The target is ribosome-binding factor A from the Terrabacteria group, possibly a single domain of it.

Target sequence: MKPKQAEIAVARTLTAAIAELKDPRVPLIVTVERVQISPDLTQAKVFVSSLGEVAPLLEALQHARGHLQREVARALNLRRTPVLEFLEAGQSPFA

Starting nanobody (VHH), numbered sequentially along the chain, as is the target: QVQLVESGGGLVQAGGSLKVSCAASGRSISDYNLAWFRQAPGKEREFVSGIKRHGMLHYADSVKGRFTISRDNTKNTVSLQMDSLKPEDTAVYYCAAIAVGKDAPPGKPQSDYWGQGTQVTVSS

Co-folded model of the target and the binder:
């Protein structure tokens, strides 16, 4: 699987999995803006945004990280669970 | 593609009640997370209430206890019952449907669909 294909698959998998989380800190609308995955598919940076507050969202994603990593590994049929890092998607107020 | 049309807005006295509704067409609302947002003049659009497709409800702190979101899959509508209305609730209310995962268009992990909005005005 090529890294760009993996990034799309991770974004789709995480979008679905995050939408299913029952943690009240996860707002209704969460966008996975982009994914940056390592060439060997063992590490991924996941950039998220929300129309609500992002800090509680990031706390919830960190709490669910093990579950979300297993969902990604299962969906991509990977032998090793990739390590996920959840980050706020950057946004310039002047752009 | 889902299309959304809001209705039920109007003028109401403070302390009164109003119900806004969002009729969907093209797709069943049972496949979406659904939300209400509002935008007052000169302010940014803010989240009001939502319902995840699996039933979890969300409310902004400013409306909790006064507003109730509901959906009717038979009528393909989502509604917001607004009680104990205040002048601060005056805004255009927007319905949103959020398609995720397999329900989103190909190549997009998430797609958001919005209605045109319905005006709610609360007079003192």

None of these binders was made or assayed, so every structure and binding effect described here is a computed prediction.

## Design 1: I98W

I98W, in the binder's CDR3, was predicted to leave binding about the same. The starting nanobody could not be placed reliably on the target, whereas this variant was modelled with its tryptophan against target L28 and I29. A large hydrophobic ring suits those aliphatic loop residues, but the contact brought no clear gain. The starting sequence remained the incumbent.

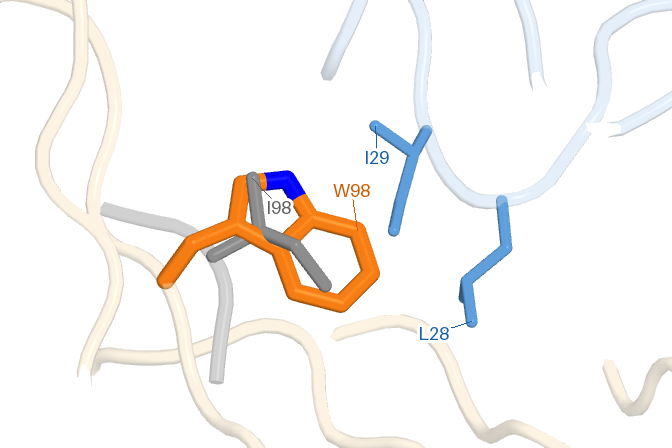
I98W beside target L28 and I29, with the old side chain in gray, the new one in orange and the target's residues in blue. In every panel, a dashed line is a polar contact in that particular model; the text goes by what most predictions agree on, which may be fewer bonds.

## Design 2: I98G

Removing the same side chain with I98G was predicted to weaken binding. Neither version had a dependable position on the target, so no lost contact could be identified. Glycine gives up hydrophobic surface and loosens the backbone, and either might have mattered.

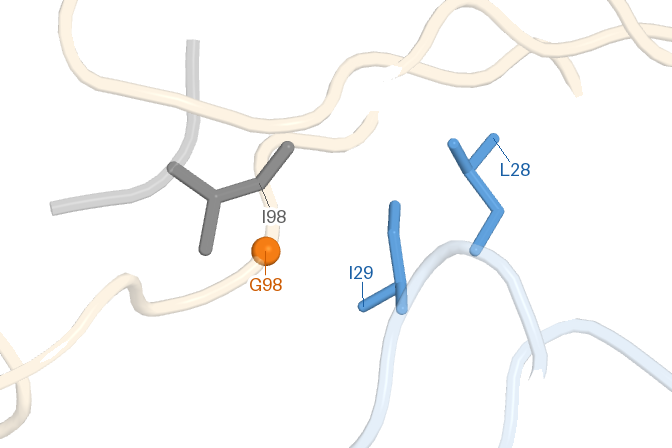
I98G with target L28 and I29.

## Design 3: G101E+A104L

G101E+A104L made little difference to predicted binding. The pair added a negative charge and a larger hydrophobic side chain to CDR3, but how the nanobody sat on the target remained unresolved. Neither change was kept.

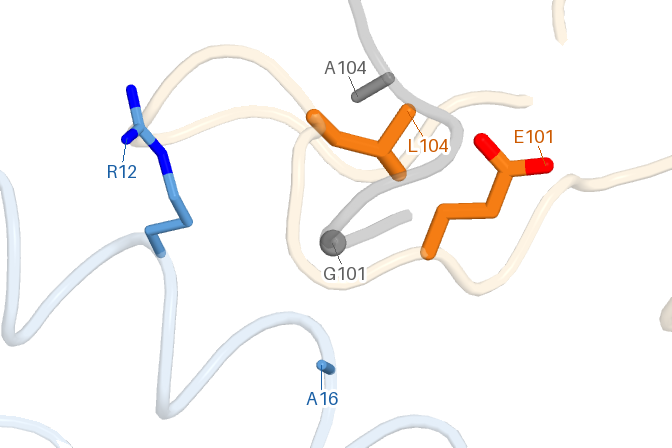
G101E+A104L with target R12 and A16.

## Design 4: G50P+K108Q

G50P+K108Q was predicted to weaken binding. Proline constrained the backbone in CDR2, while glutamine removed a positive charge from CDR3. With the binding geometry uncertain before and after, contacts offered no explanation, and the loss could not be assigned to either change.

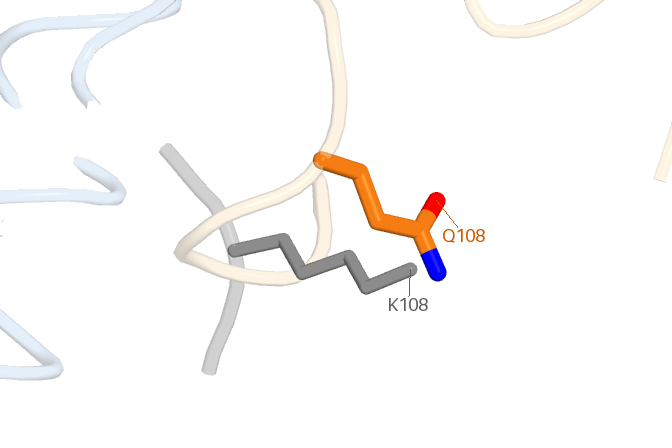
K108Q, with the old binder laid onto the new pose and no target residue near enough to draw.

## Design 5: G50D

Weaker binding was also predicted for G50D alone. Again the model settled on no trustworthy arrangement. Aspartate adds both bulk and charge where the binder's CDR2 had no side chain, and this design could not distinguish their effects.

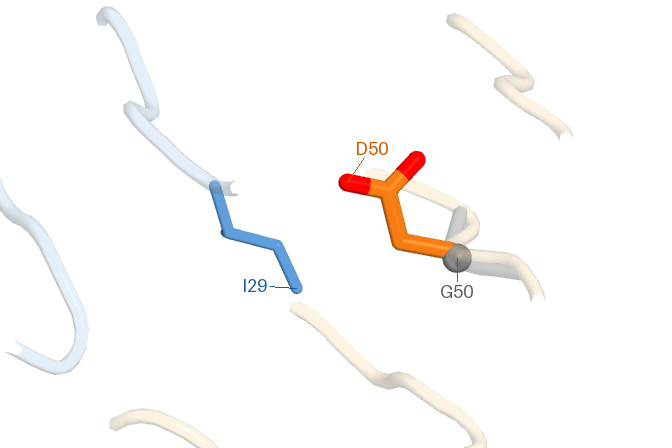
G50D near target I29, with the old binder laid onto the new pose.

## Design 6: A35M

A35M, in CDR1, was expected to weaken binding. The placement stayed too uncertain for contacts to explain why. The longer methionine may have crowded its neighbours, and the incumbent kept its alanine.

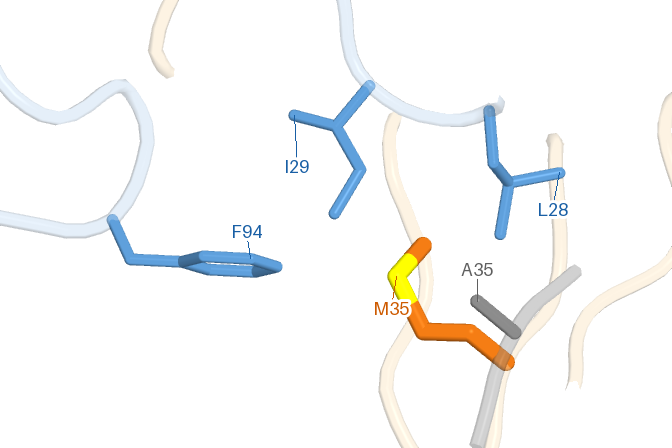
A35M with target L28, I29 and F94.

## Design 7: V100L

Predicted binding was essentially unchanged by V100L. This conservative change in CDR3 slightly lengthened a hydrophobic side chain without giving the nanobody a well-defined site. The starting sequence was still the incumbent.

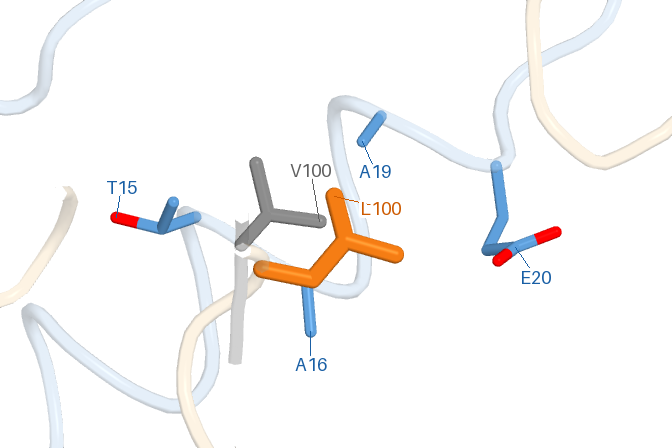
V100L with target T15, A16, A19 and E20.

## Design 8: D112F

D112F was predicted to strengthen binding greatly. Where the incumbent had no reliable docking position, the variant had one, with its CDR3 phenylalanine resting against target I29. Aspartate is costly to strip of water beside a nonpolar side chain, whereas an aromatic ring can cover such a surface favorably, which probably explained the gain. This design became the incumbent.

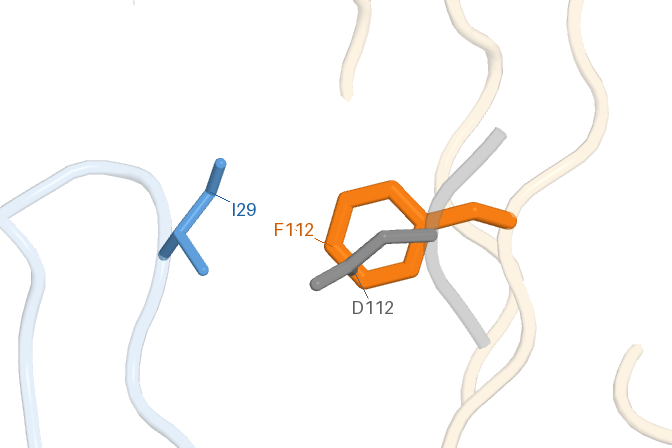
D112F beside target I29.

## Design 9: G50L

On the new incumbent, G50L was predicted to weaken binding sharply. Binder G50 had only grazed target L28, and with leucine there the model no longer placed the nanobody reliably. Since a hydrophobic replacement fared poorly, as charged aspartate had, the likely difficulty was a lack of room or a backbone shape that needed glycine. G50 stayed.

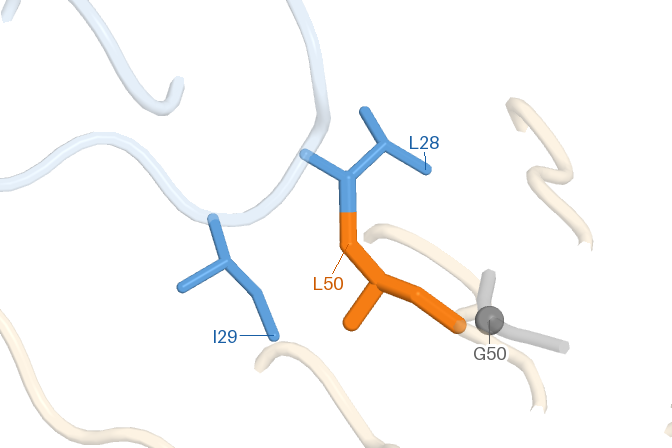
G50L with target L28 and I29.

## Design 10: P109V

P109V, in CDR3, was predicted to strengthen binding. The proline had lain against A11 and T15 on the target's helix, while valine met A11 and R12. Elsewhere, binder V100 lost contact with target A19, and binder Q110 with target T15, so the gain did not come from simply touching more residues. Releasing proline's backbone constraint may have let the loop sit better along the helix. P109V joined D112F in the incumbent.

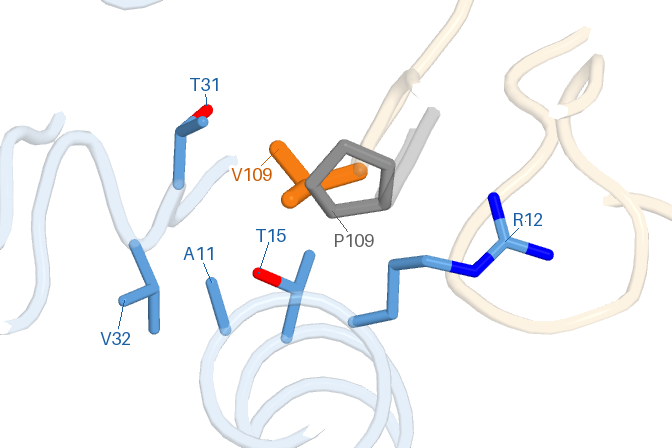
P109V with target A11, R12, T15, T31 and V32.

## Design 11: N33I+H54F

N33I+H54F was predicted to strengthen binding by a wide margin. In CDR1, asparagine had touched target L28, and isoleucine reached I29 as well, putting a nonpolar side chain against a nonpolar patch. In CDR2, histidine had lain along target E20 and K22, and phenylalanine added L21.

The surrounding interface also adjusted. Binder F47 gained contact with target L51 and binder V109 with target T15, while framework residue F37 lost target I29. Better hydrophobic coverage plausibly drove the gain, though this design could not divide the credit between the changes. Both were carried forward.

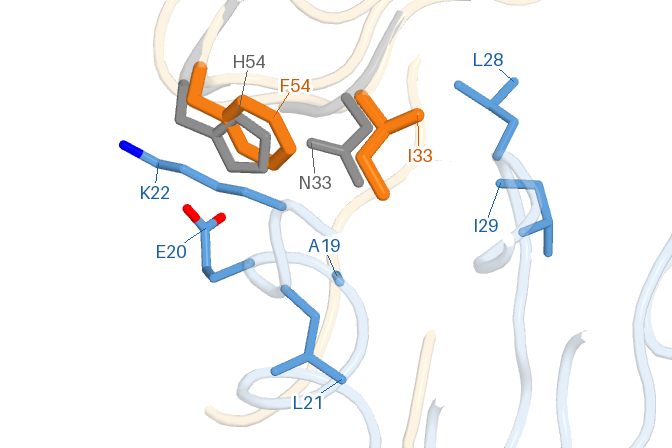
N33I+H54F with target A19, E20, L21, K22, L28 and I29.

## Design 12: F54I

F54I had little effect on predicted binding. Isoleucine kept the contacts with target E20 and K22 but lost L21, while binder K52 gained a hydrogen bond to the backbone of target V26. An aromatic ring at position 54 therefore appeared dispensable, although the new hydrogen bond may have offset a small loss. The incumbent retained F54.

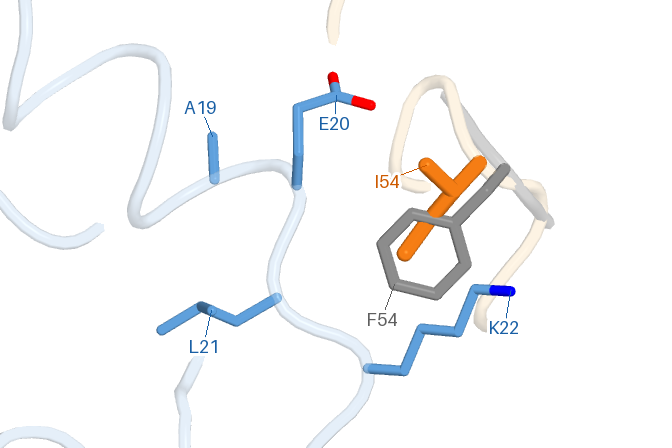
F54I with target A19, E20, L21 and K22.

## Design 13: I33F+I98T

A large weakening of binding was predicted for I33F+I98T. Both binder isoleucines had touched target I29. F33 kept L28 but exchanged I29 for A19, and the smaller, more polar T98 made no lasting contact with the target.

Binder K52 also moved a hydrogen bond from the backbone of target P27 to that of L21, while binder F47 lost target L51 and binder F54 lost target L21. Uncovering I29 and disturbing the nearby fit probably accounted for the decline, but neither change was tried alone.

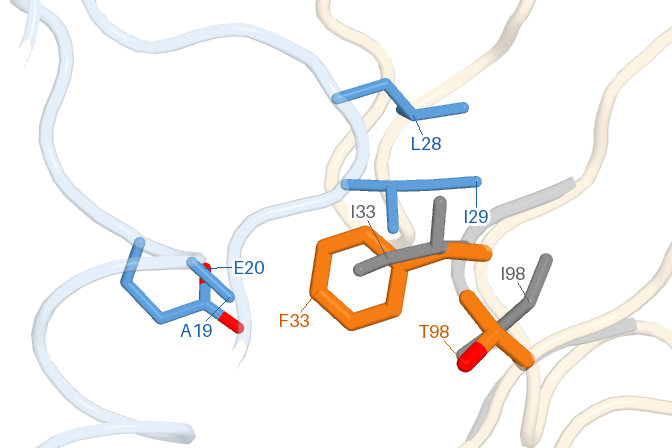
I33F+I98T with target A19, E20, L28 and I29.

## Design 14: F54H+V109T

With F54H+V109T, predicted binding stayed about level. The restored histidine lay along target E20 and K22 and replaced phenylalanine's packing against L21 with a hydrogen bond to that residue's backbone. Threonine, similar in shape to valine, preserved the contacts with target A11, R12 and T15.

Both sites seemed to tolerate some polarity. The result also hinted that N33I had supplied much of the gain in design 11, although the accompanying V109T prevented a clean comparison. The incumbent was unchanged.

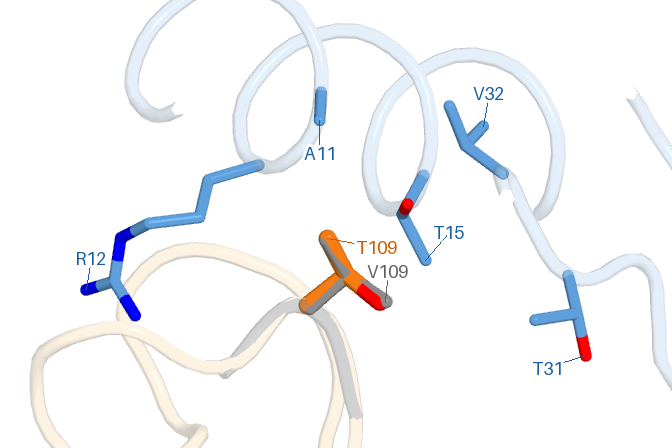
V109T with target A11, R12, T15, T31 and V32.

## Design 15: G50A+K108G

G50A+K108G was predicted to weaken binding severely. In the incumbent, binder G50 sat at the edge of target L28, and the backbone of binder K108 formed a hydrogen bond with target R12. The variant could not be positioned with any certainty. Even alanine may have been too large at position 50, consistent with the other replacements there. Glycine at 108 could still offer a backbone bond but might have loosened the loop that presented it, so either change could have been responsible.

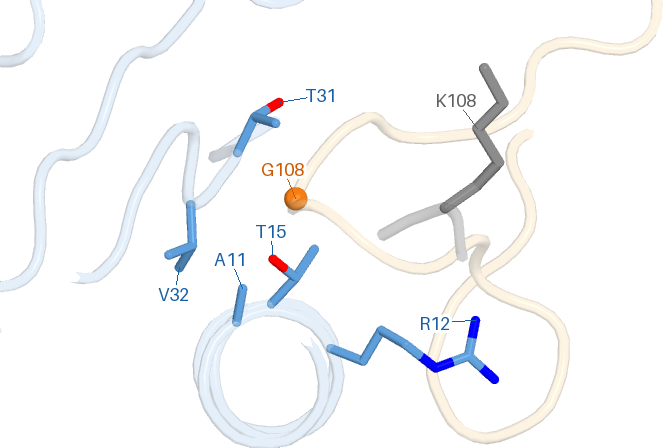
K108G with target A11, R12, T15, T31 and V32, the variant laid onto the earlier design's pose.

## Design 16: V100F

The prediction for V100F was weaker binding. Valine had rested against target T15 and A16, and phenylalanine extended that contact to A19, but binder F47 lost target L51. The ring may have been too bulky for this stretch of helix, shifting the nanobody at a cost elsewhere. Leucine had been tolerated here, though only in the poorly defined starting complex. V100 was retained.

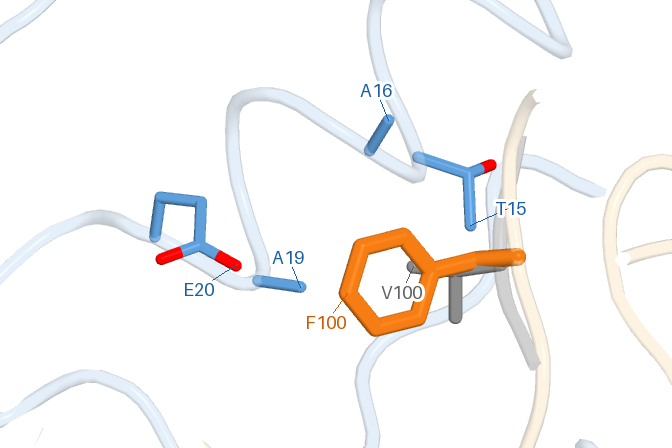
V100F with target T15, A16, A19 and E20.

## Design 17: I98M+P105L

I98M+P105L was expected to weaken binding substantially. Methionine still touched target I29, and the backbone at binder position 105 still formed its hydrogen bond with target R12. The only contact lost was between binder F47 and target L51, which did little to explain so large a drop. Replacing a branched side chain and a rigid proline with more flexible residues may have made CDR3 less well ordered, but their separate effects were unknown.

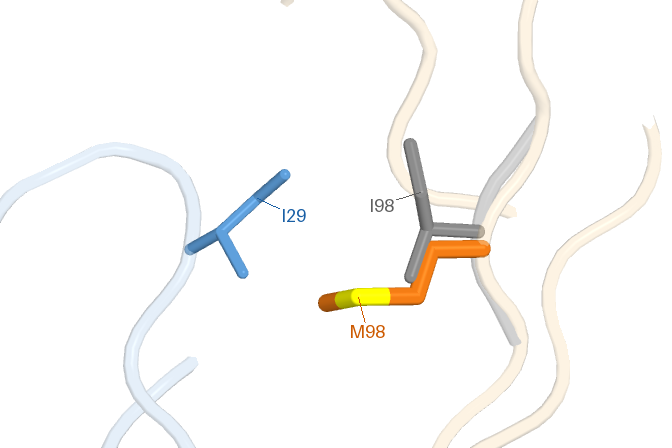
I98M beside target I29.

## Design 18: K52I+V109D

K52I+V109D was predicted to weaken binding heavily. Binder K52 had lain against target L28 and formed hydrogen bonds with the backbone of A19 and P27, while binder V109 had covered target A11, R12 and T15. After the changes, no credible arrangement remained. Isoleucine cannot make lysine's side-chain hydrogen bonds, and aspartate brought a charge to a partly nonpolar site, with no evident rescue from nearby R12. Either could have caused the loss.

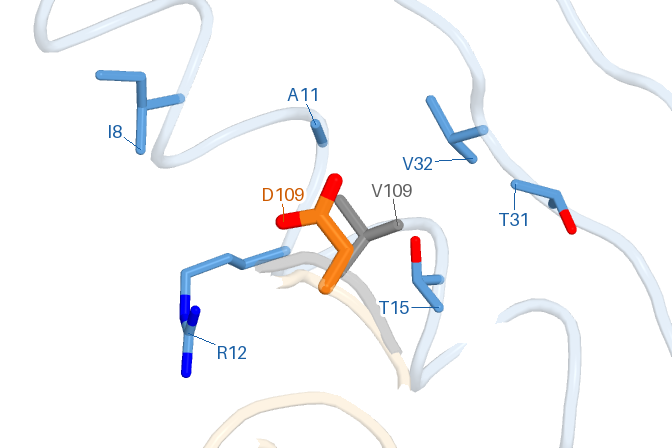
V109D with target I8, A11, R12, T15, T31 and V32.

## Final design and target preferences

Design 11 was the best overall, carrying N33I+H54F+P109V+D112F. It was predicted to bind far more strongly than the starting nanobody, with a confidently modelled interface.

Final sequence: QVQLVESGGGLVQAGGSLKVSCAASGRSISDYILAWFRQAPGKEREFVSGIKRFGMLHYADSVKGRFTISRDNTKNTVSLQMDSLKPEDTAVYYCAAIAVGKDAPPGKVQSFYWGQGTQVTVSS

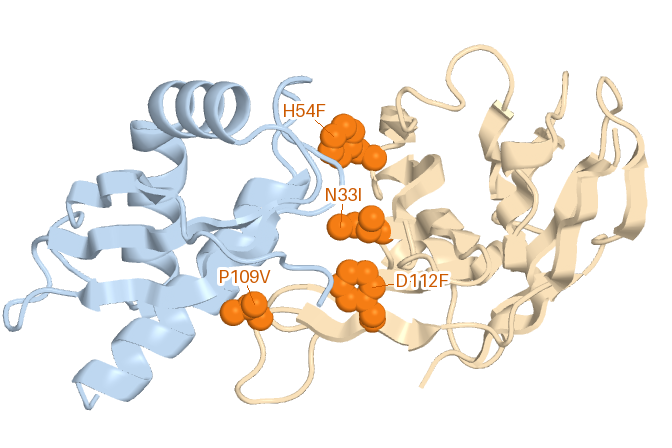
The whole final complex, with the target in pale blue, the binder in pale orange and the side chains that differ from the start as orange spheres.

The predictions favored hydrophobic coverage of the target's L28 and I29 loop. Binder I33, I98 and F112 met I29, with D112F giving the largest gain traceable to a single change. Binder I33, F47 and H58 lay against L28, and framework residues F37 and F47 touched target L51.

Polar contacts flanked this patch. Binder K52 bonded to the backbone of target A19 and P27, binder R53 formed a salt bridge with target E20, and binder Q110 bonded to target T31. Target R12 engaged the CDR3 backbone at G101, P105 and K108, suggesting that loop shape mattered there. These contacts appeared worth preserving, although none was tested in isolation.

Along the target's helix, the predictions favored compact side chains, with valine at binder position 100 and valine or threonine at 109. Position 54 was more permissive, accommodating phenylalanine, isoleucine or histidine beside target E20 and K22. They argued against replacing G50, enlarging A35, removing the side chain at 98 or placing phenylalanine at 100. Evidence from paired changes also cautioned against phenylalanine at 33, threonine or methionine at 98, aspartate at 109, and the loss of K52, P105 or K108.